The target is an acetyltransferase from Bacilli, and the sequence shown may be just one domain of it. The site combines a loop near the start of the chain with neighboring strands and helices, offering a mix of hydrophobic, polar and charged side chains.

Target sequence: MDYVINNLLPSHEALQELYLSVGWHIYVARNKNMQLLLKNAYTYVTAWHDEQLIGLCRVISDGLTIAYIQDILIRPEFQNKGLGSHLIKDISQQLEGMRQIVLITDATSETIAFYKANQLKVLDE

The binder is an antibody Fv with a heavy chain (HC) and a light chain (LC). Residues are numbered sequentially along each chain, without an antibody numbering scheme.

Starting design: VH: QVQLQQSGAELVRPGTSVKVSCKASGYTFTRFYMEWIKQRPGQGLEWIGVIDPSEGEINYNEKFRVKATLTADKSSSTAYMQLSSLTSDDSAVYFCARGQFNYWGQGTLVTVSA VL: DIVMTQAAPSVPVTPGESVSISCRSSKSLNPGRNIVSVFWFLQRPGQSPQVLIYRASYRFSGVPDRFSGSGSGTAFTLRISRVEAEDVGVYYCMQYNGTTGTFGSGTRLEIK

The predicted pose of the binder on its target:
């Protein structure tokens, strides 16, 4: 599956479609300008297939010691095909030198398996 | 196939306005920003501004905030740039470019002549 | 306001050789707060600009691998190996964060 990873800003509609595709309706309902989620992030990456936004990862950080991976979103039809690992790898390279990289996510068995496959550990097991 | 087709050359008088169009095809118009860039003859590129055609958010280069007005028409998949109060400094080729800058229109020559 | 400076207005090169084109920013452009991408473009005579590089070092699809970008902070370089006649034109760097952008002044590549 061919896709491109870059850091250019998607339109509001493209972001809205991605968030809705993974069931994150609260982000869509609360944000009239979804580009602000990326504009105000410490860093982000976006993934594209056939001109469609299919994934993103965004980070909140002080830029010095700690970084929070806030969102990792992948359209359902592109999940479990290595894209999530590619996004994490790209972001981890950008965050080289951070003392701590933290992810806060729901604790579903699929989510936990995904992050364990990417060499992250679940805290407070 | 992604294409950005711009309107034809304009010869206009100082003090008037001109509106350049950029018709998009081959992709979903509302999923990408549309950028506008100026190039005076024999000179470099200047970024004018960007519009999100899905909801109409616009960000201008401060130099062009009064000079240029960006709009978009979703029903025709067309972005527009209007230049007001034209002077000879506005004589240039104007480009539209889709977000990611991987597709550009062919350019529209605007010549302001007394 | 971020200024992008291309100190060389032109660079001569012999076909088949390599050349580097430099671009400097007035402020550090490291990834992070105020996400910024550094682009490189080629404008061939009579044509619209063509993007070559994004994020300082990544090639767009379809761009030959003899084009490579590097740099961080305030200093960025486009390297063209094995220069061909079709590479003639003006090369621009650009910083862009999705809401504002600034081009460098351009560097003309001239083949002897």

All structures here are predicted, and the effect of each change is judged from the modelled interface, with nothing measured. Each step is compared with the working design, the best so far. That is initially the starting design, which the calculation cannot place reliably on the target.

## Step 1: HC D52T and S54D

What happens when HC D52T and S54D shift an acidic group along CDR-H2? Neither original residue has dependable contacts.

Prediction: The pair ranks worse and is dropped. The placement remains uncertain, and the effects of the two changes cannot be separated.

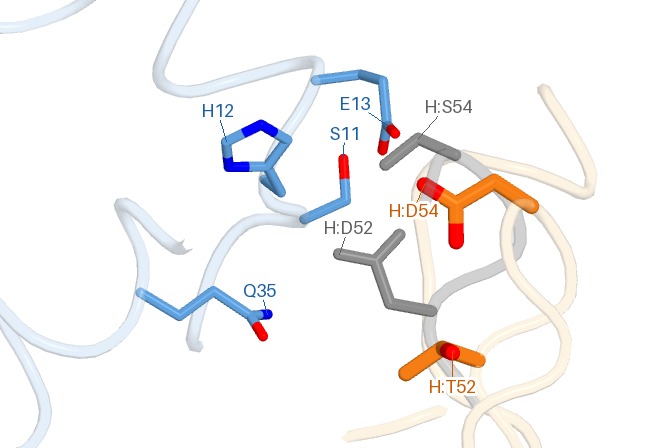
HC D52T and S54D near target S11, H12, E13 and Q35, with old side chains in gray, new ones in orange and target residues in blue. Dashes in these pictures mark polar contacts in a single prediction; a bond that most other predictions lack is treated as absent in the text.

## Step 2: LC R33K

How does LC R33K fare, keeping a positive charge in CDR-L1? The arginine has no established partner.

Prediction: The lysine variant is a poorer predicted binder. It has no reliable pose either, so contacts offer no explanation.

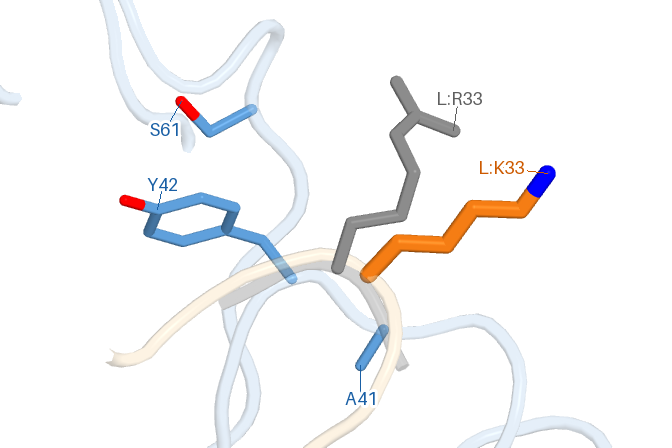
LC R33K with target A41, Y42 and S61.

## Step 3: HC D52N

What if HC D52N removes the charge but keeps the shape of this aspartate, whose contacts are unresolved?

Prediction: The calculation disfavors it, and the antibody still has no settled position. Aspartate stays.

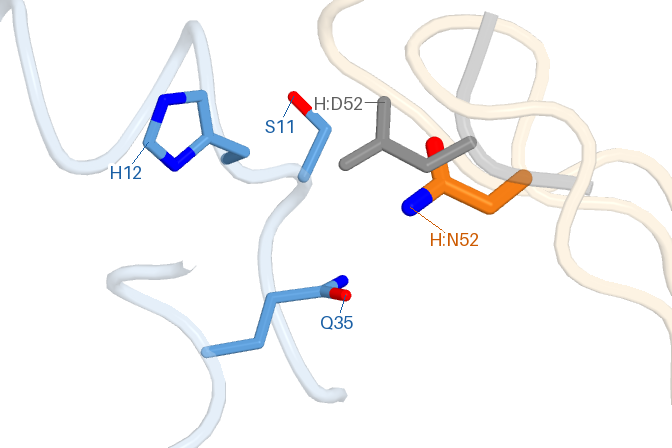
HC D52N with target S11, H12 and Q35.

## Step 4: HC R98L

HC R98L trades charge for a hydrophobic side chain at the base of CDR-H3. With no contacts yet assignable to the arginine, what follows?

Prediction: Leucine ranks worse, with no trustworthy pose to show why. The starting sequence remains the working design.

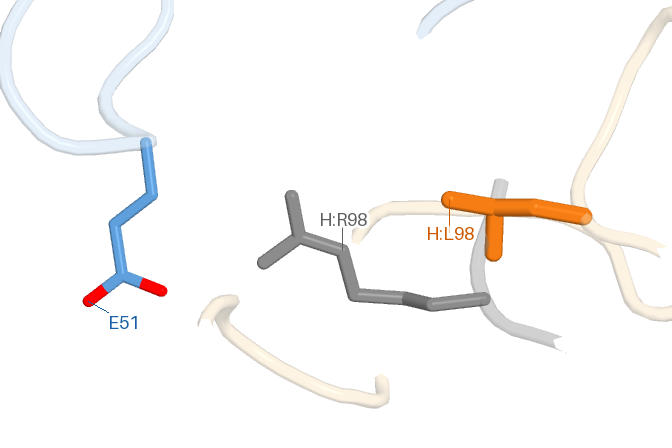
HC R98L with target E51.

## Step 5: LC I35N

What does LC I35N do, replacing a hydrophobic CDR-L1 residue of unknown contacts with a polar amide?

Prediction: This is a better predicted binder and becomes the working design. A credible pose emerges, in which LC N35 rests against target L9, K39 and Y44 and hydrogen-bonds to Y44. The amide probably helps by meeting the tyrosine hydroxyl, which an isoleucine side chain cannot hydrogen-bond to.

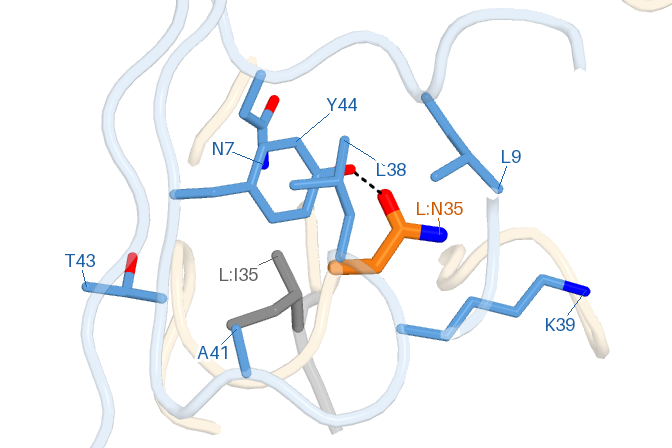
LC I35N with target residues including N7, L9, K39, T43 and Y44.

## Step 6: HC R31D

In CDR-H1, HC R31 forms a salt bridge with target E17, lies against A14 and makes backbone hydrogen bonds with S11. What comes of reversing its charge with R31D?

Prediction: The variant ranks far worse and loses its defined pose. Aspartate cannot keep the salt bridge and is probably repelled by target E13 and E17.

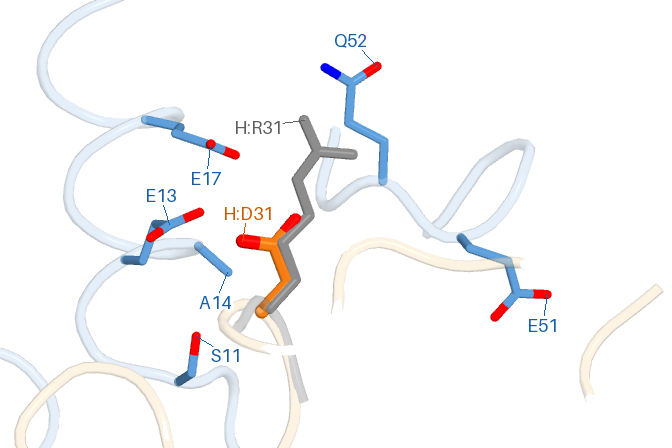
HC R31D overlaid on the earlier design's pose, with target S11, E13, A14 and E17.

## Step 7: HC R31G

What about HC R31G, which removes the side chain reaching target E17 but keeps the backbone groups that meet S11?

Prediction: Glycine is also strongly disfavored, and the placement becomes unreliable. Repulsion therefore cannot be the whole story here. The position seems to need a side chain that engages the target helix, though glycine may also loosen the loop.

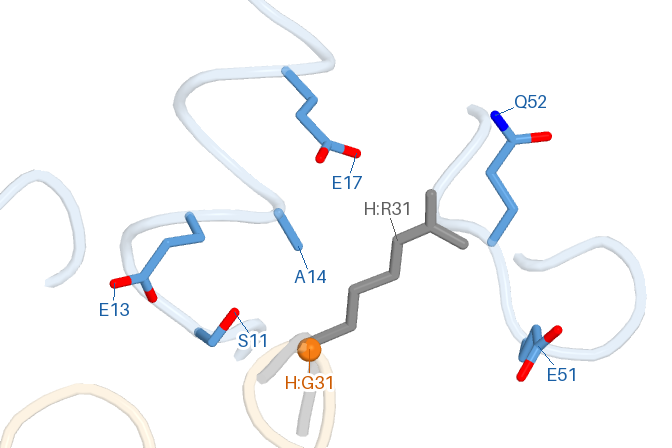
HC R31G with target S11, E13, A14 and E17.

## Step 8: HC F32R

The ring of HC F32 sits against target L8, W48 and E51. How does F32R compare, putting a positive charge there?

Prediction: It is a much poorer predicted binder, with no dependable pose. Any attraction to target E51 apparently fails to make up for losing an aromatic ring beside the leucine and tryptophan.

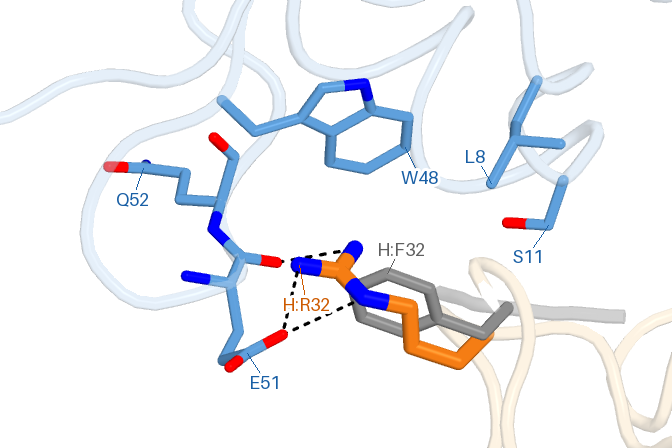
HC F32R with target residues including L8, W48 and E51.

## Step 9: HC Y27I

HC Y27, also in CDR-H1, leans on target E51. What is the effect of the smaller, branched side chain of Y27I?

Prediction: The design ranks far worse and can no longer be placed with confidence. That modest contact hardly explains so large a drop. The tyrosine may also support the shape of its loop.

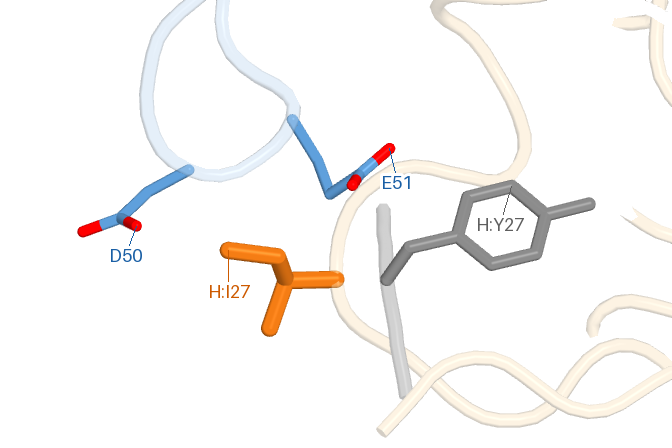
HC Y27I overlaid on the earlier design's pose, with target D50 and E51.

## Step 10: LC G32H

LC G32 in CDR-L1 hydrogen-bonds to target T43 through its backbone. What happens when G32H adds a ring here?

Prediction: The calculation strongly disfavors histidine, and the pose is lost. With the backbone so close to the target, there may be little room for a side chain.

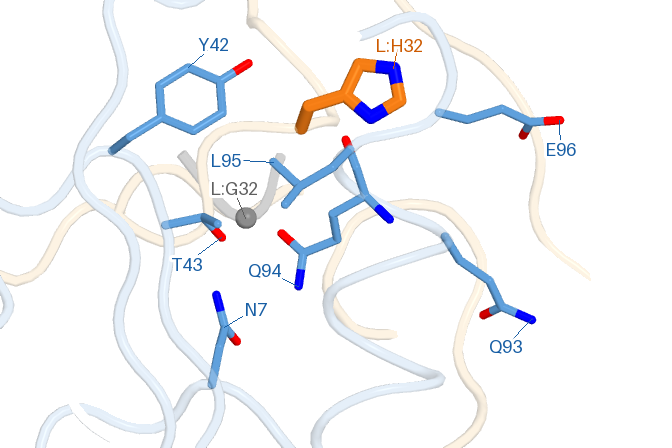
LC G32H overlaid on the earlier design's pose, with target residues including N7, Y42, T43 and Q94.

## Step 11: LC G32N

How does the smaller amide of LC G32N do in place of the glycine that meets target T43?

Prediction: This too is a much poorer predicted binder, without a stable placement. Asparagine often substitutes for glycine in turns, so the result suggests that space matters here.

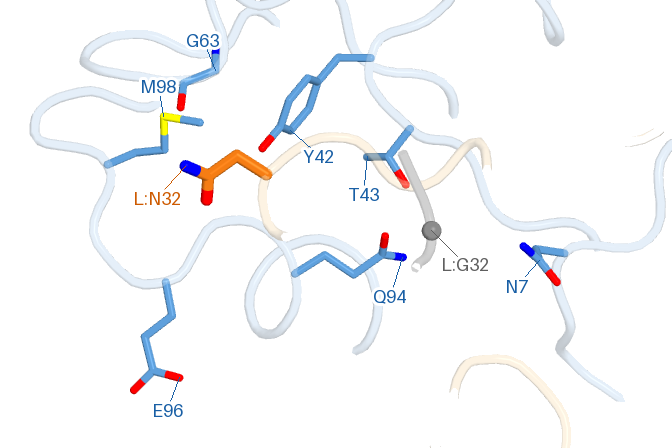
LC G32N overlaid on the earlier design's pose, with target residues including N7, Y42, T43 and Q94.

## Step 12: LC G32Q

And LC G32Q, which puts a longer, more flexible amide at the same backbone contact with target T43?

Prediction: Glutamine ranks far worse and leaves the pose uncertain. All the tested replacements point to a need for glycine's small size or backbone freedom. The working design still carries only LC I35N.

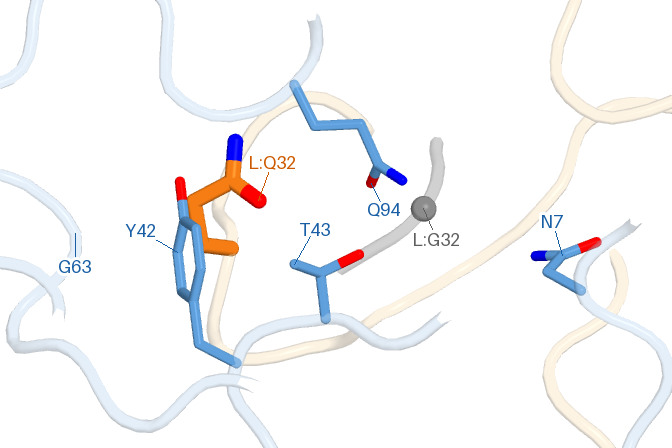
LC G32Q with target N7, Y42, T43, G63 and Q94.

## Step 13: LC G98H

In CDR-L3, LC G98 only grazes target K39. What does LC G98H bring?

Prediction: It is a much better predicted binder and is carried forward. LC H98 packs against target K39 and Y44 and hydrogen-bonds to Y44, probably filling space that glycine leaves empty.

The surrounding interface adjusts. LC N35 gains hydrogen bonds to target T43 and the N7 backbone, and LC P31 meets target Q94. HC R31 loses its contact with target A14 and its backbone-to-backbone bond with S11, while HC E57 loses a hydrogen bond to target Q35.

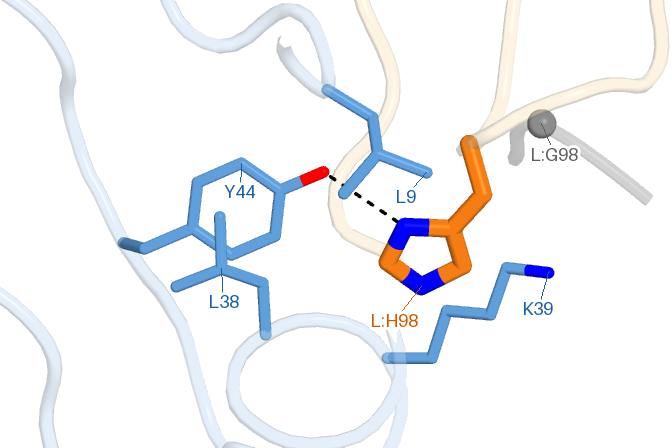
LC G98H with target L9, L38, K39 and Y44.

## Step 14: HC Y33Q and E55S

HC Y33 in CDR-H1 lies along target L9, P10 and S11 and hydrogen-bonds to Q35. HC E55 in CDR-H2 touches and hydrogen-bonds to target H12. What results from making Y33Q and E55S together?

Prediction: The pair is favored by the calculation and joins the working design. HC Q33 keeps the bond to target Q35 without the ring's packing, and HC S55 still touches target H12 without bonding to it.

Nearby, HC D52 now rests against target Q35 and HC S54 bonds to the target H12 backbone. LC H98 gains a bond to the target N7 backbone as LC N35 loses one. The salt bridge from HC E57 to target K39 and the contact of LC Y54 with target V4 also go. Smaller side chains may let CDR-H2 settle closer, but neither change can be credited alone.

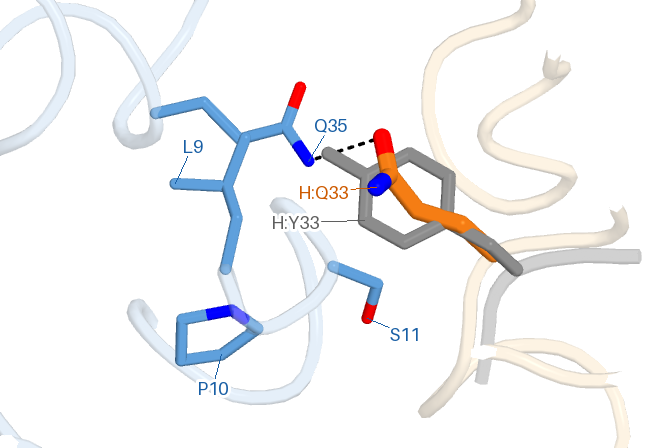
HC Y33Q with target L9, P10, S11 and Q35.

## Step 15: HC R31H

HC R31 now has a salt bridge with target E17 and a backbone hydrogen bond to S11. Where does R31H leave the design?

Prediction: It ranks about the same, so arginine stays. HC H31 hydrogen-bonds to target E13 and E17, packs against E13 and A14, and keeps the link to S11 while adding a backbone-to-backbone bond. Elsewhere, LC V36 loses its backbone bond to target N7, and LC R55 its packing against target N6.

Unlike aspartate and glycine, which were tested on an earlier design, histidine can donate side-chain hydrogen bonds to the glutamates. That ability may matter more than a full positive charge.

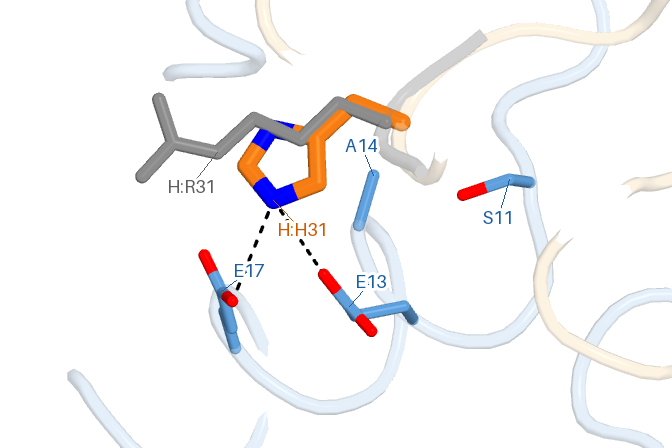
HC R31H with target S11, E13, A14 and E17.

## The resulting design

The best design comes from step 14 and carries LC I35N, LC G98H, HC Y33Q and HC E55S. It is a far better predicted binder than the start, with a confidently modelled interface.

Final design: VH: QVQLQQSGAELVRPGTSVKVSCKASGYTFTRFQMEWIKQRPGQGLEWIGVIDPSSGEINYNEKFRVKATLTADKSSSTAYMQLSSLTSDDSAVYFCARGQFNYWGQGTLVTVSA VL: DIVMTQAAPSVPVTPGESVSISCRSSKSLNPGRNNVSVFWFLQRPGQSPQVLIYRASYRFSGVPDRFSGSGSGTAFTLRISRVEAEDVGVYYCMQYNHTTGTFGSGTRLEIK

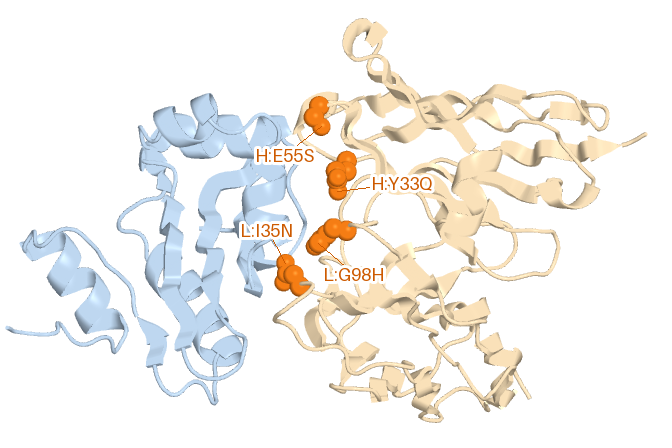
The whole final complex, with the target in pale blue, the binder in pale orange and side chains that differ from the start as orange spheres.

## What this target wants

On the light chain, the predictions favor polar side chains that can both pack and hydrogen-bond around target N7, L9, T43 and Y44. Asparagine at LC 35 and histidine at LC 98 are the individually supported gains. LC R55 adds a modelled salt bridge to target D90, though this position is untested.

On the heavy chain, they favor arginine or histidine at HC 31, facing the acidic helix at target E17, and phenylalanine at HC 32 against target W48. Glutamine at HC 33, bonding to target Q35, and serine at HC 55, beside target H12, are supported only as a pair. HC D52 bonds to target H12 and Q35, and HC R98 forms a salt bridge with target E51. Replacements at both rank worse, although they were tested before any reliable pose existed.

The predictions argue most strongly against adding a side chain at LC G32, placing aspartate or glycine at HC 31, and giving up the aromatic rings of HC Y27 and F32.